A nanobody against an MPN domain-containing protein

A tryptophan, set in a loop between an alanine and a proline, was the most distinctive residue of the site studied here. The target was an MPN domain-containing protein from the Terrabacteria group, or possibly one domain of it, and the binder was a 114-residue nanobody. The structures and the verdicts on binding were all computed, not measured.

Target sequence: MVVADGPLVLPRSLQNEIVAHAKAGLPNEACGILGGRDGTATRFFPAINGQPSPYFYDIDSQDLLRIVLEIEDADEDIVCIYHSHVESPAFPSRTDVELAAWPDAAYLIVSLGSEPPEVKAFAIRDGKISRREITLTD

Starting nanobody: QVQLVETGGGLVQPGGSLRLSCTASGFTVNKYHMTWYRQAPGKQRELVAVIYAIGGTTNYTDSVRGRFTISRDNTKNMVYLQMNSLKPEDTAVYYCNVLNSKSWGQGTQVTVSS

In silico complex, binder last:
Amino acid sequence: MVVADGPLVLPRSLQNEIVAHAKAGLPNEACGILGGRDGTATRFFPAINGQPSPYFYDIDSQDLLRIVLEIEDADEDIVCIYHSHVESPAFPSRTDVELAAWPDAAYLIVSLGSEPPEVKAFAIRDGKISRREITLTD
Amino acid sequence: QVQLVETGGGLVQPGGSLRLSCTASGFTVNKYHMTWYRQAPGKQRELVAVIYAIGGTTNYTDSVRGRFTISRDNTKNMVYLQMNSLKPEDTAVYYCNVLNSKSWGQGTQVTVSS
């Protein structure tokens, strides 16, 4: 069994950038990727939502390829896939679970339905949701 | 048990074609972003092609775009890489995987040589 369900180690600066990106995407969901190693996020890749919607996200396929190649060229990993919820809580929707295709990454969800925004992380595998702890660092 | 088995590699002349197959067990290939990677001797493993879970959209690195085609057969739970117009620089071990997975199979050797 791998350490994929361990905590997501997240610098506060990256959380702030994710929240800022989420707010800038309104009224649509925002999405992106964090690069890093061993569950520690170090790089921020805001992505293009290829299907802009207040209820749905889908990372643009060309943007996704660019981000993956940039992470791999730096000898890093994809540690987190994030997206925002415009109104709903920071918990994976049925659609999020049905479309989840990242079994080893943390899913970080920022809910803009409250102030301050709610930020939580999960693992999604084979239709099952489990909570992942976020360890914020300075 | 999650397993990915790559087959179909071999020796081929420049300009030739080859079709790689990836048999998946323990999960359903259409639920995940499926990839082909390759690794030449002394180099890092590099992404070649991806077929996305949603809608089955495909994408490729520039070095293979227009020559390689990734596809899948959901009824057989298999992923394929059709490689046309092969060049010596395509010589590598080819691996099938789920995007972002660190669990690699044995791969299949492709050698393009006169």

Numbering is sequential along each chain and follows no antibody scheme. On the target, the tryptophan was W102, and the site also included a leucine-rich helical stretch from S61 to E72, the strand residues D77 and I78, and the helical pair E98 and L99. All mutations were in the binder, and each was made on the best design so far, initially the starting nanobody.

1. The K102Y variant was assessed, and the predicted verdict was detrimental. Binder K102, in CDR3, had formed a salt bridge with target D77. Tyrosine carries no positive charge, and the variant could not be placed on the target with confidence. Loss of the ion pair was the likely cause, and lysine was retained.

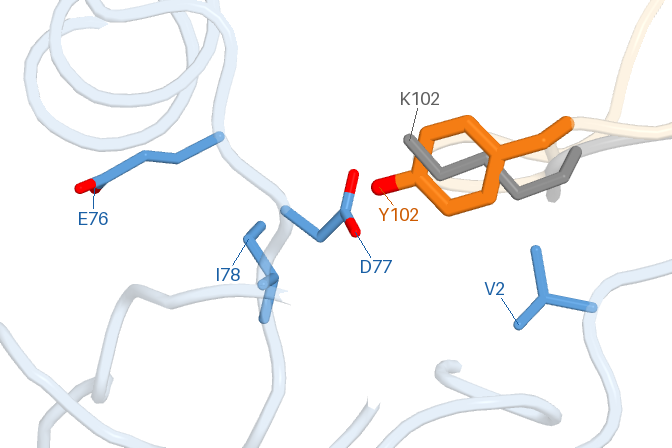
Binder K102Y beside target V2, E76, D77 and I78, with the old side chain in gray, the new one in orange and target residues in blue. The close-ups each come from a single predicted structure, whose polar contacts are dashed; a bond that most other predictions lack is treated as absent in the text.

2. For Y32F/L99S, predicted affinity fell sharply relative to the best design so far. In CDR1, Y32 had rested on target A101 and P103 and hydrogen-bonded to D126, while the binder's L99, in CDR3, had lain against target V68 and W102. Phenylalanine lacks the hydroxyl for that bond, and serine offers little nonpolar surface. No reliable binding mode emerged, and either loss could have been responsible.

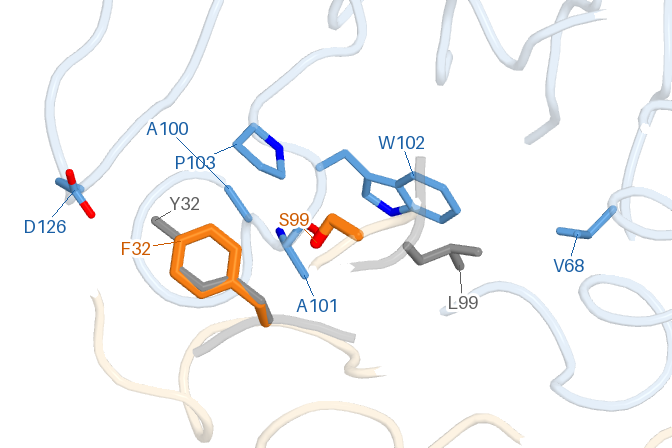
Y32F/L99S laid onto the earlier design's pose, with target V68, A101, W102, P103 and D126.

3. Y32R/N100K, compared with the best design so far, was computed to be far worse. Besides replacing the ring of Y32, it removed the CDR3 asparagine that hydrogen-bonded to the backbone of target I78 and packed against I78 and W102. Two long, charged side chains may have suited these largely nonpolar contacts poorly, but the variant's placement was uncertain and their effects could not be separated.

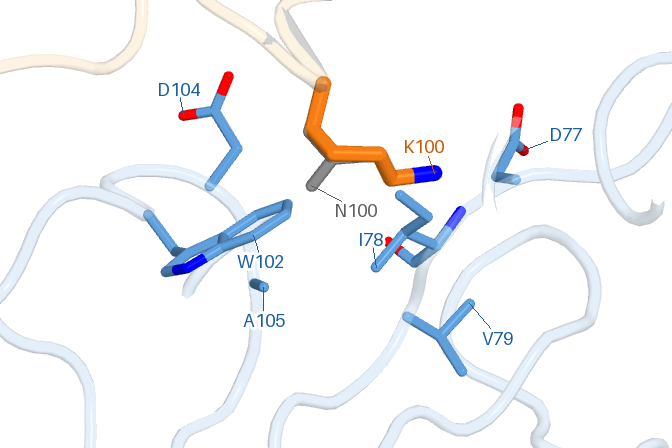
N100K laid onto the earlier design's pose, near target D77, I78, W102 and D104.

4. Assessment of L99M/N100D returned a detrimental prediction. Methionine is a more flexible substitute for the leucine that met target V68 and W102. Aspartate resembles asparagine in shape, but it cannot donate a hydrogen bond from its side chain and would bring negative charge near target D77. With no dependable model of the complex, neither mutation could be singled out.

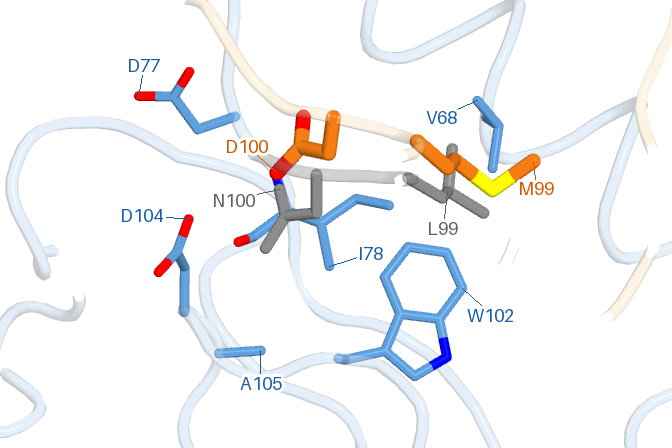
L99M/N100D among target V68, D77, I78, W102 and D104.

5. With H33L, modelled affinity dropped steeply from that of the best design so far. Binder H33, in CDR1, had packed against target A101 and W102. Leucine is hydrophobic but neither flat nor aromatic, and the variant found no well-defined position on the target. This suggested that nonpolar bulk alone could not replace the imidazole ring.

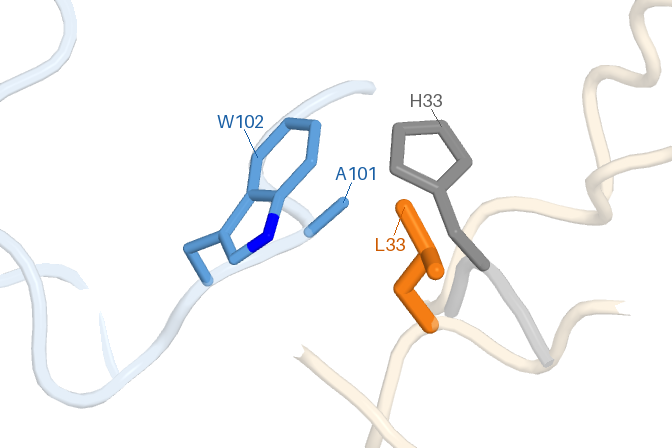
H33L next to target A101 and W102.

6. Set against the best design so far, H33V was predicted to be worse. The short, branched valine presumably could not cover target A101 and W102 as histidine had, and the binding mode was again unresolved. The contacts did not explain why the penalty was smaller than for leucine. The starting nanobody remained the best design so far.

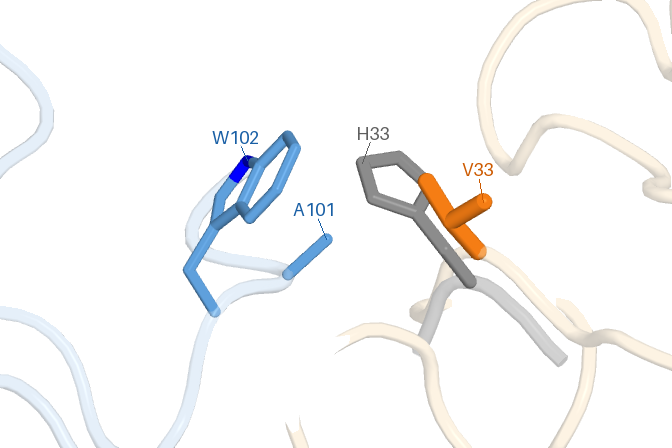
H33V alongside target A101 and W102.

7. The I54H variant was evaluated, and the predicted effect was strongly beneficial. In CDR2, isoleucine had packed on the target's L99, and histidine did the same, so the contacts did not account for the size of the gain. A polar ring might be better suited to a leucine with acidic neighbours, target D58 and E98, although no bond to either was seen. This became the best design so far.

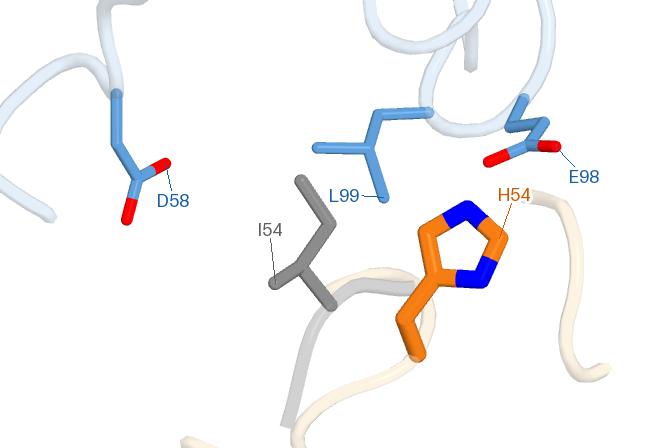
I54H with target D58, E98 and L99.

8. For H33R, expected affinity fell far below that of the best design so far. Arginine replaced the compact ring on target A101 and W102 with a long, charged chain, and no trustworthy arrangement of the complex resulted. Since leucine and valine had also fared badly, the site appeared to favor the particular shape and polarity of histidine.

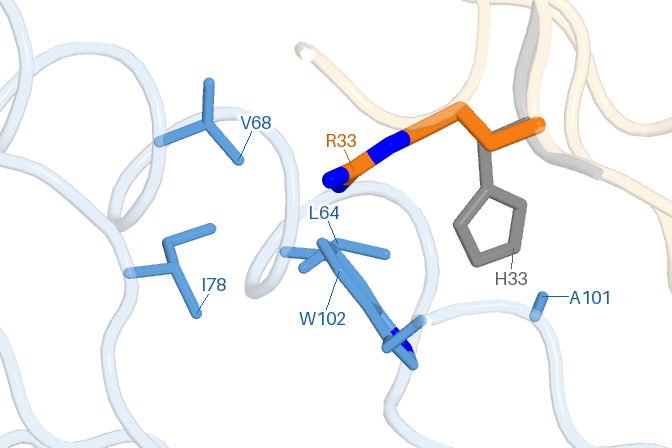
H33R laid onto the earlier design's pose, among target L64, V68, I78, A101 and W102.

9. N100M, measured by prediction against the best design so far, was far worse. Methionine kept the packing on target I78 and W102 and extended it to V68, I71, E72 and D77, but the hydrogen bond to the I78 backbone disappeared. A wider contact surface apparently did not make up for leaving that backbone group without its partner.

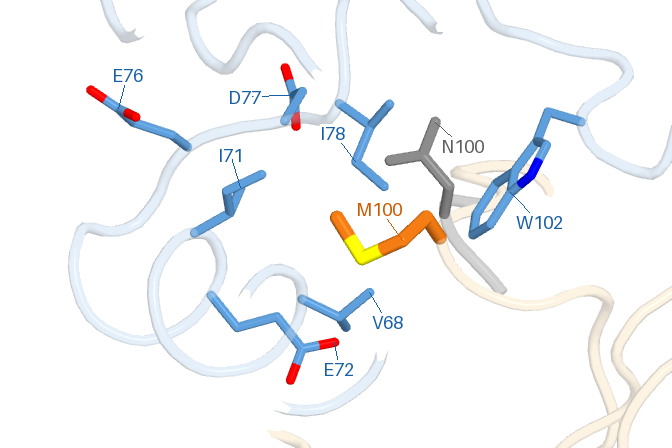
N100M amid target V68, I71, E72, D77, I78 and W102.

10. The computed verdict on H54D was detrimental. Aspartate gave up the packing of histidine on the target's L99 and placed a negative charge close to target D58. Lost contact and repulsion were both plausible causes, and histidine stayed at this position.

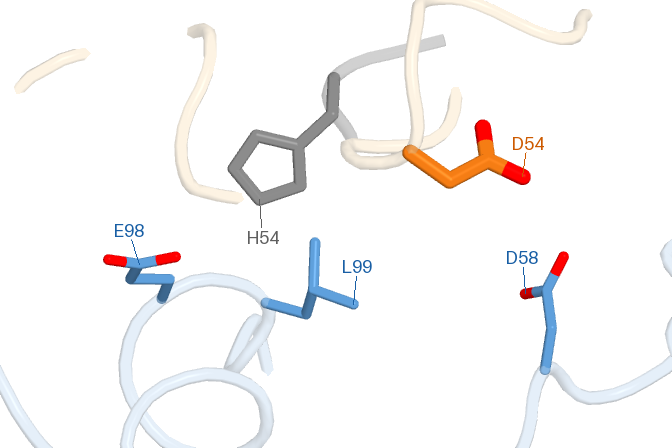
H54D near target D58, E98 and L99.

11. With F27L/N100L, predicted affinity declined sharply from the best design so far. Binder position 27, in CDR1, made no persistent contact with the target as either residue. Leucine at 100 lay against target V68, E72, I78 and W102 but, like methionine, lacked the bond to the I78 backbone. That parallel pointed to N100L, although an indirect effect of F27L could not be excluded.

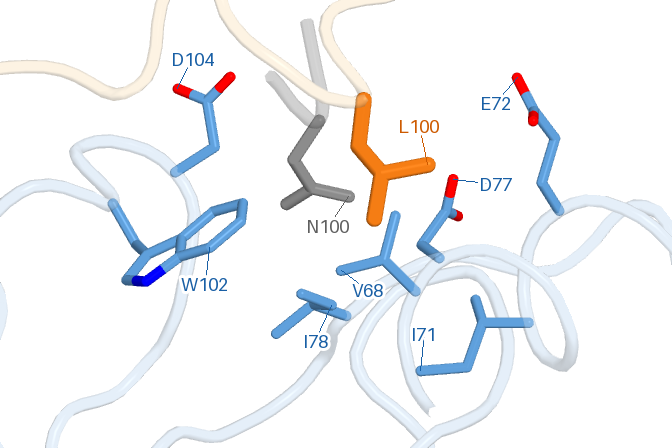
N100L surrounded by target V68, E72, I78 and W102.

12. Relative to the best design so far, N100E was modelled as far worse. Glutamate still hydrogen-bonded to the backbone of target I78 and packed on that residue, but it lost W102 and brought its charge close to target E72 and D77. Binder V98 gained a contact with target M1. The backbone bond was therefore not sufficient, and the position seemed to need a neutral side chain of the right length as well.

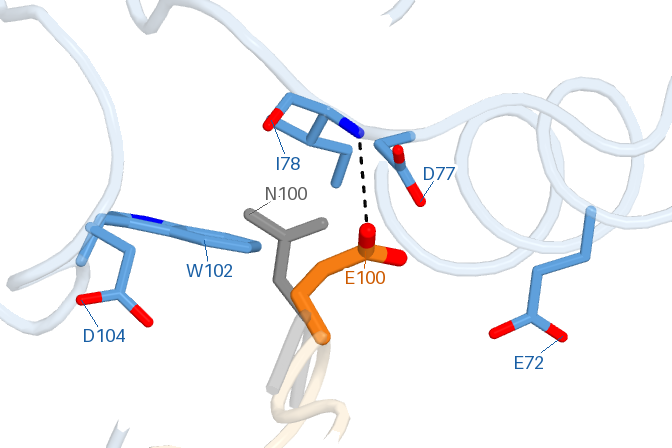
N100E with target E72, D77, I78 and W102.

13. The S101T variant was assessed as beneficial to predicted binding. This CDR3 serine had only grazed target M1 and D104, and threonine brushed P103 and D104 just as lightly. Such marginal contacts did not explain the gain, though the branched side chain may have steadied the loop between binder N100 and K102. The mutation joined I54H in the best design so far.

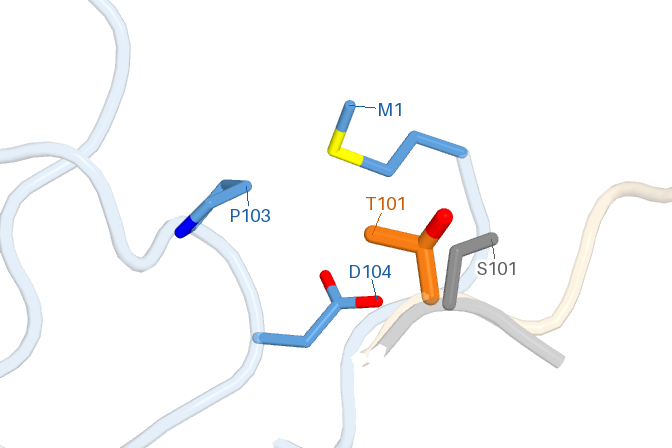
S101T beside target M1, P103 and D104.

14. For G55N, computed affinity stayed about level with the best design so far. The CDR2 glycine had no lasting contact with the target, and asparagine made only a glancing one with target D58. The position seemed to have room for a side chain without profiting from this one, and glycine was kept.

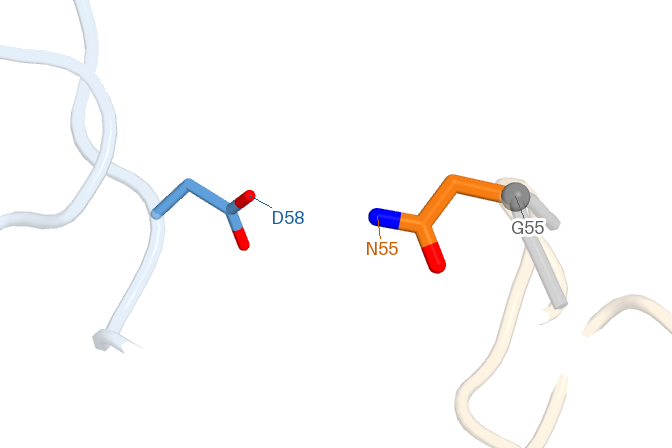
G55N close to target D58.

15. N30I/N59V was predicted to be better than the best design so far. Binder position 30, in CDR1, made no regular target contact before or after. In CDR2, N59 had hydrogen-bonded to the backbone of target S61 and packed on L65, whereas valine gave up the bond and packed on both residues. A small nonpolar side chain plausibly suited this helical face, but neither mutation was tested alone. Both were carried forward.

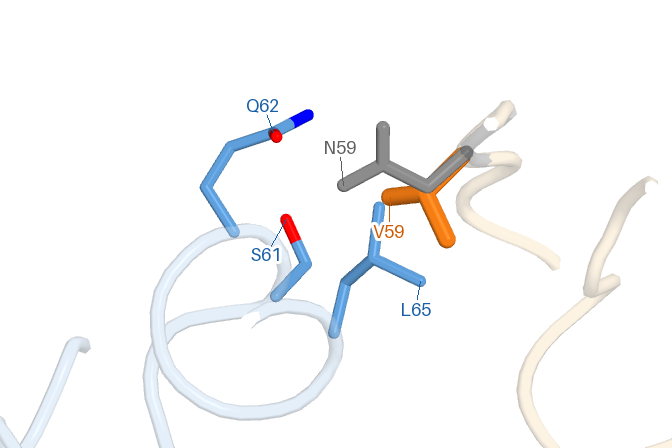
N59V against target S61, Q62 and L65.

16. Evaluation of Y52R/N100W gave a strongly detrimental prediction. In CDR2, Y52 had hydrogen-bonded to the backbone of target S61 and L65 and packed on S61 and L64. Arginine kept the packing, lost the bond to L65, and formed a salt bridge with target D58 and hydrogen bonds to S61 and the I59 backbone. Tryptophan at 100 spread over target V68, I71, E72, D77, I78 and W102 without bonding to the I78 backbone. Its resemblance to N100M made it the likelier cause, leaving the effect of Y52R unknown.

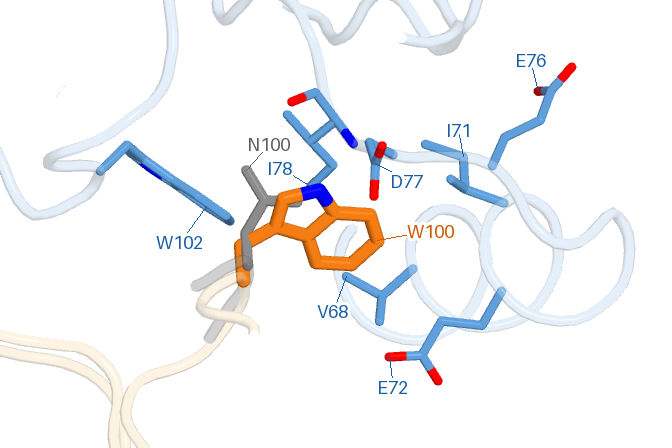
N100W among target V68, I71, E72, D77, I78 and W102.

17. For N100P, predicted affinity fell steeply relative to the best design so far. Proline has neither a side-chain amide nor a backbone NH to offer target I78, and its ring could have bent CDR3 away from W102. No credible complex was obtained, and asparagine was retained.

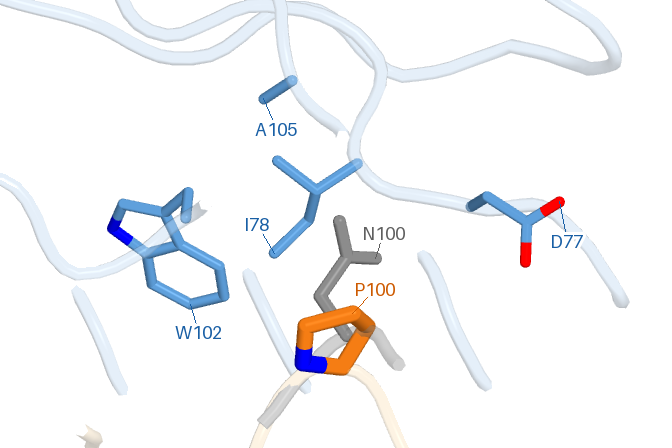
N100P near target D77, I78, W102 and A105.

The best design overall was design 15, which carried N30I/I54H/N59V/S101T. It was predicted to bind far better than the starting nanobody, and its interface was modelled with confidence.

Final nanobody: QVQLVETGGGLVQPGGSLRLSCTASGFTVIKYHMTWYRQAPGKQRELVAVIYAHGGTTVYTDSVRGRFTISRDNTKNMVYLQMNSLKPEDTAVYYCNVLNTKSWGQGTQVTVSS

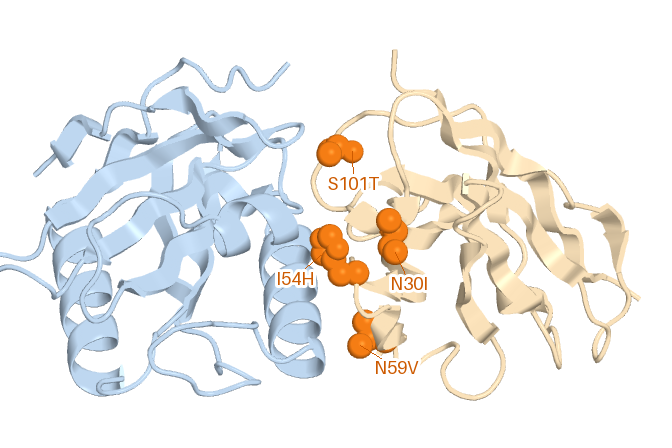
The whole final complex, with the target in pale blue, the binder in pale orange and the side chains that differ from the start as orange spheres.

The predictions favored a binder that gathered H33, L99 and N100 around target W102. Position 33 preferred histidine to aliphatic or long basic residues. Position 100 preferred a small, neutral amide that could both bond to the backbone of target I78 and pack on W102, and every design that replaced it ranked lower. Lysine at binder position 102 supplied the positive partner for target D77. Binder Y32, on target A101 and P103, and binder L99, on V68 and W102, completed this patch, though they were only ever changed in double mutants and the bond from Y32 to D126 was absent from the final model.

Elsewhere, the predictions favored histidine at 54 against the target's L99, the largest single gain, and threonine at 101. Valine at 59 on target S61 and L65 was favored in combination with isoleucine at 30. Binder Y52 held target S61, L64 and L65, while the untested framework residues also contributed, Y37 bonding to target E72 and L47 and T61 resting on L69. The changes to avoid, by these predictions, were acidic side chains facing target D58, E72 or D77, proline at 100, and bulky hydrophobic residues that traded the I78 backbone bond for more contact.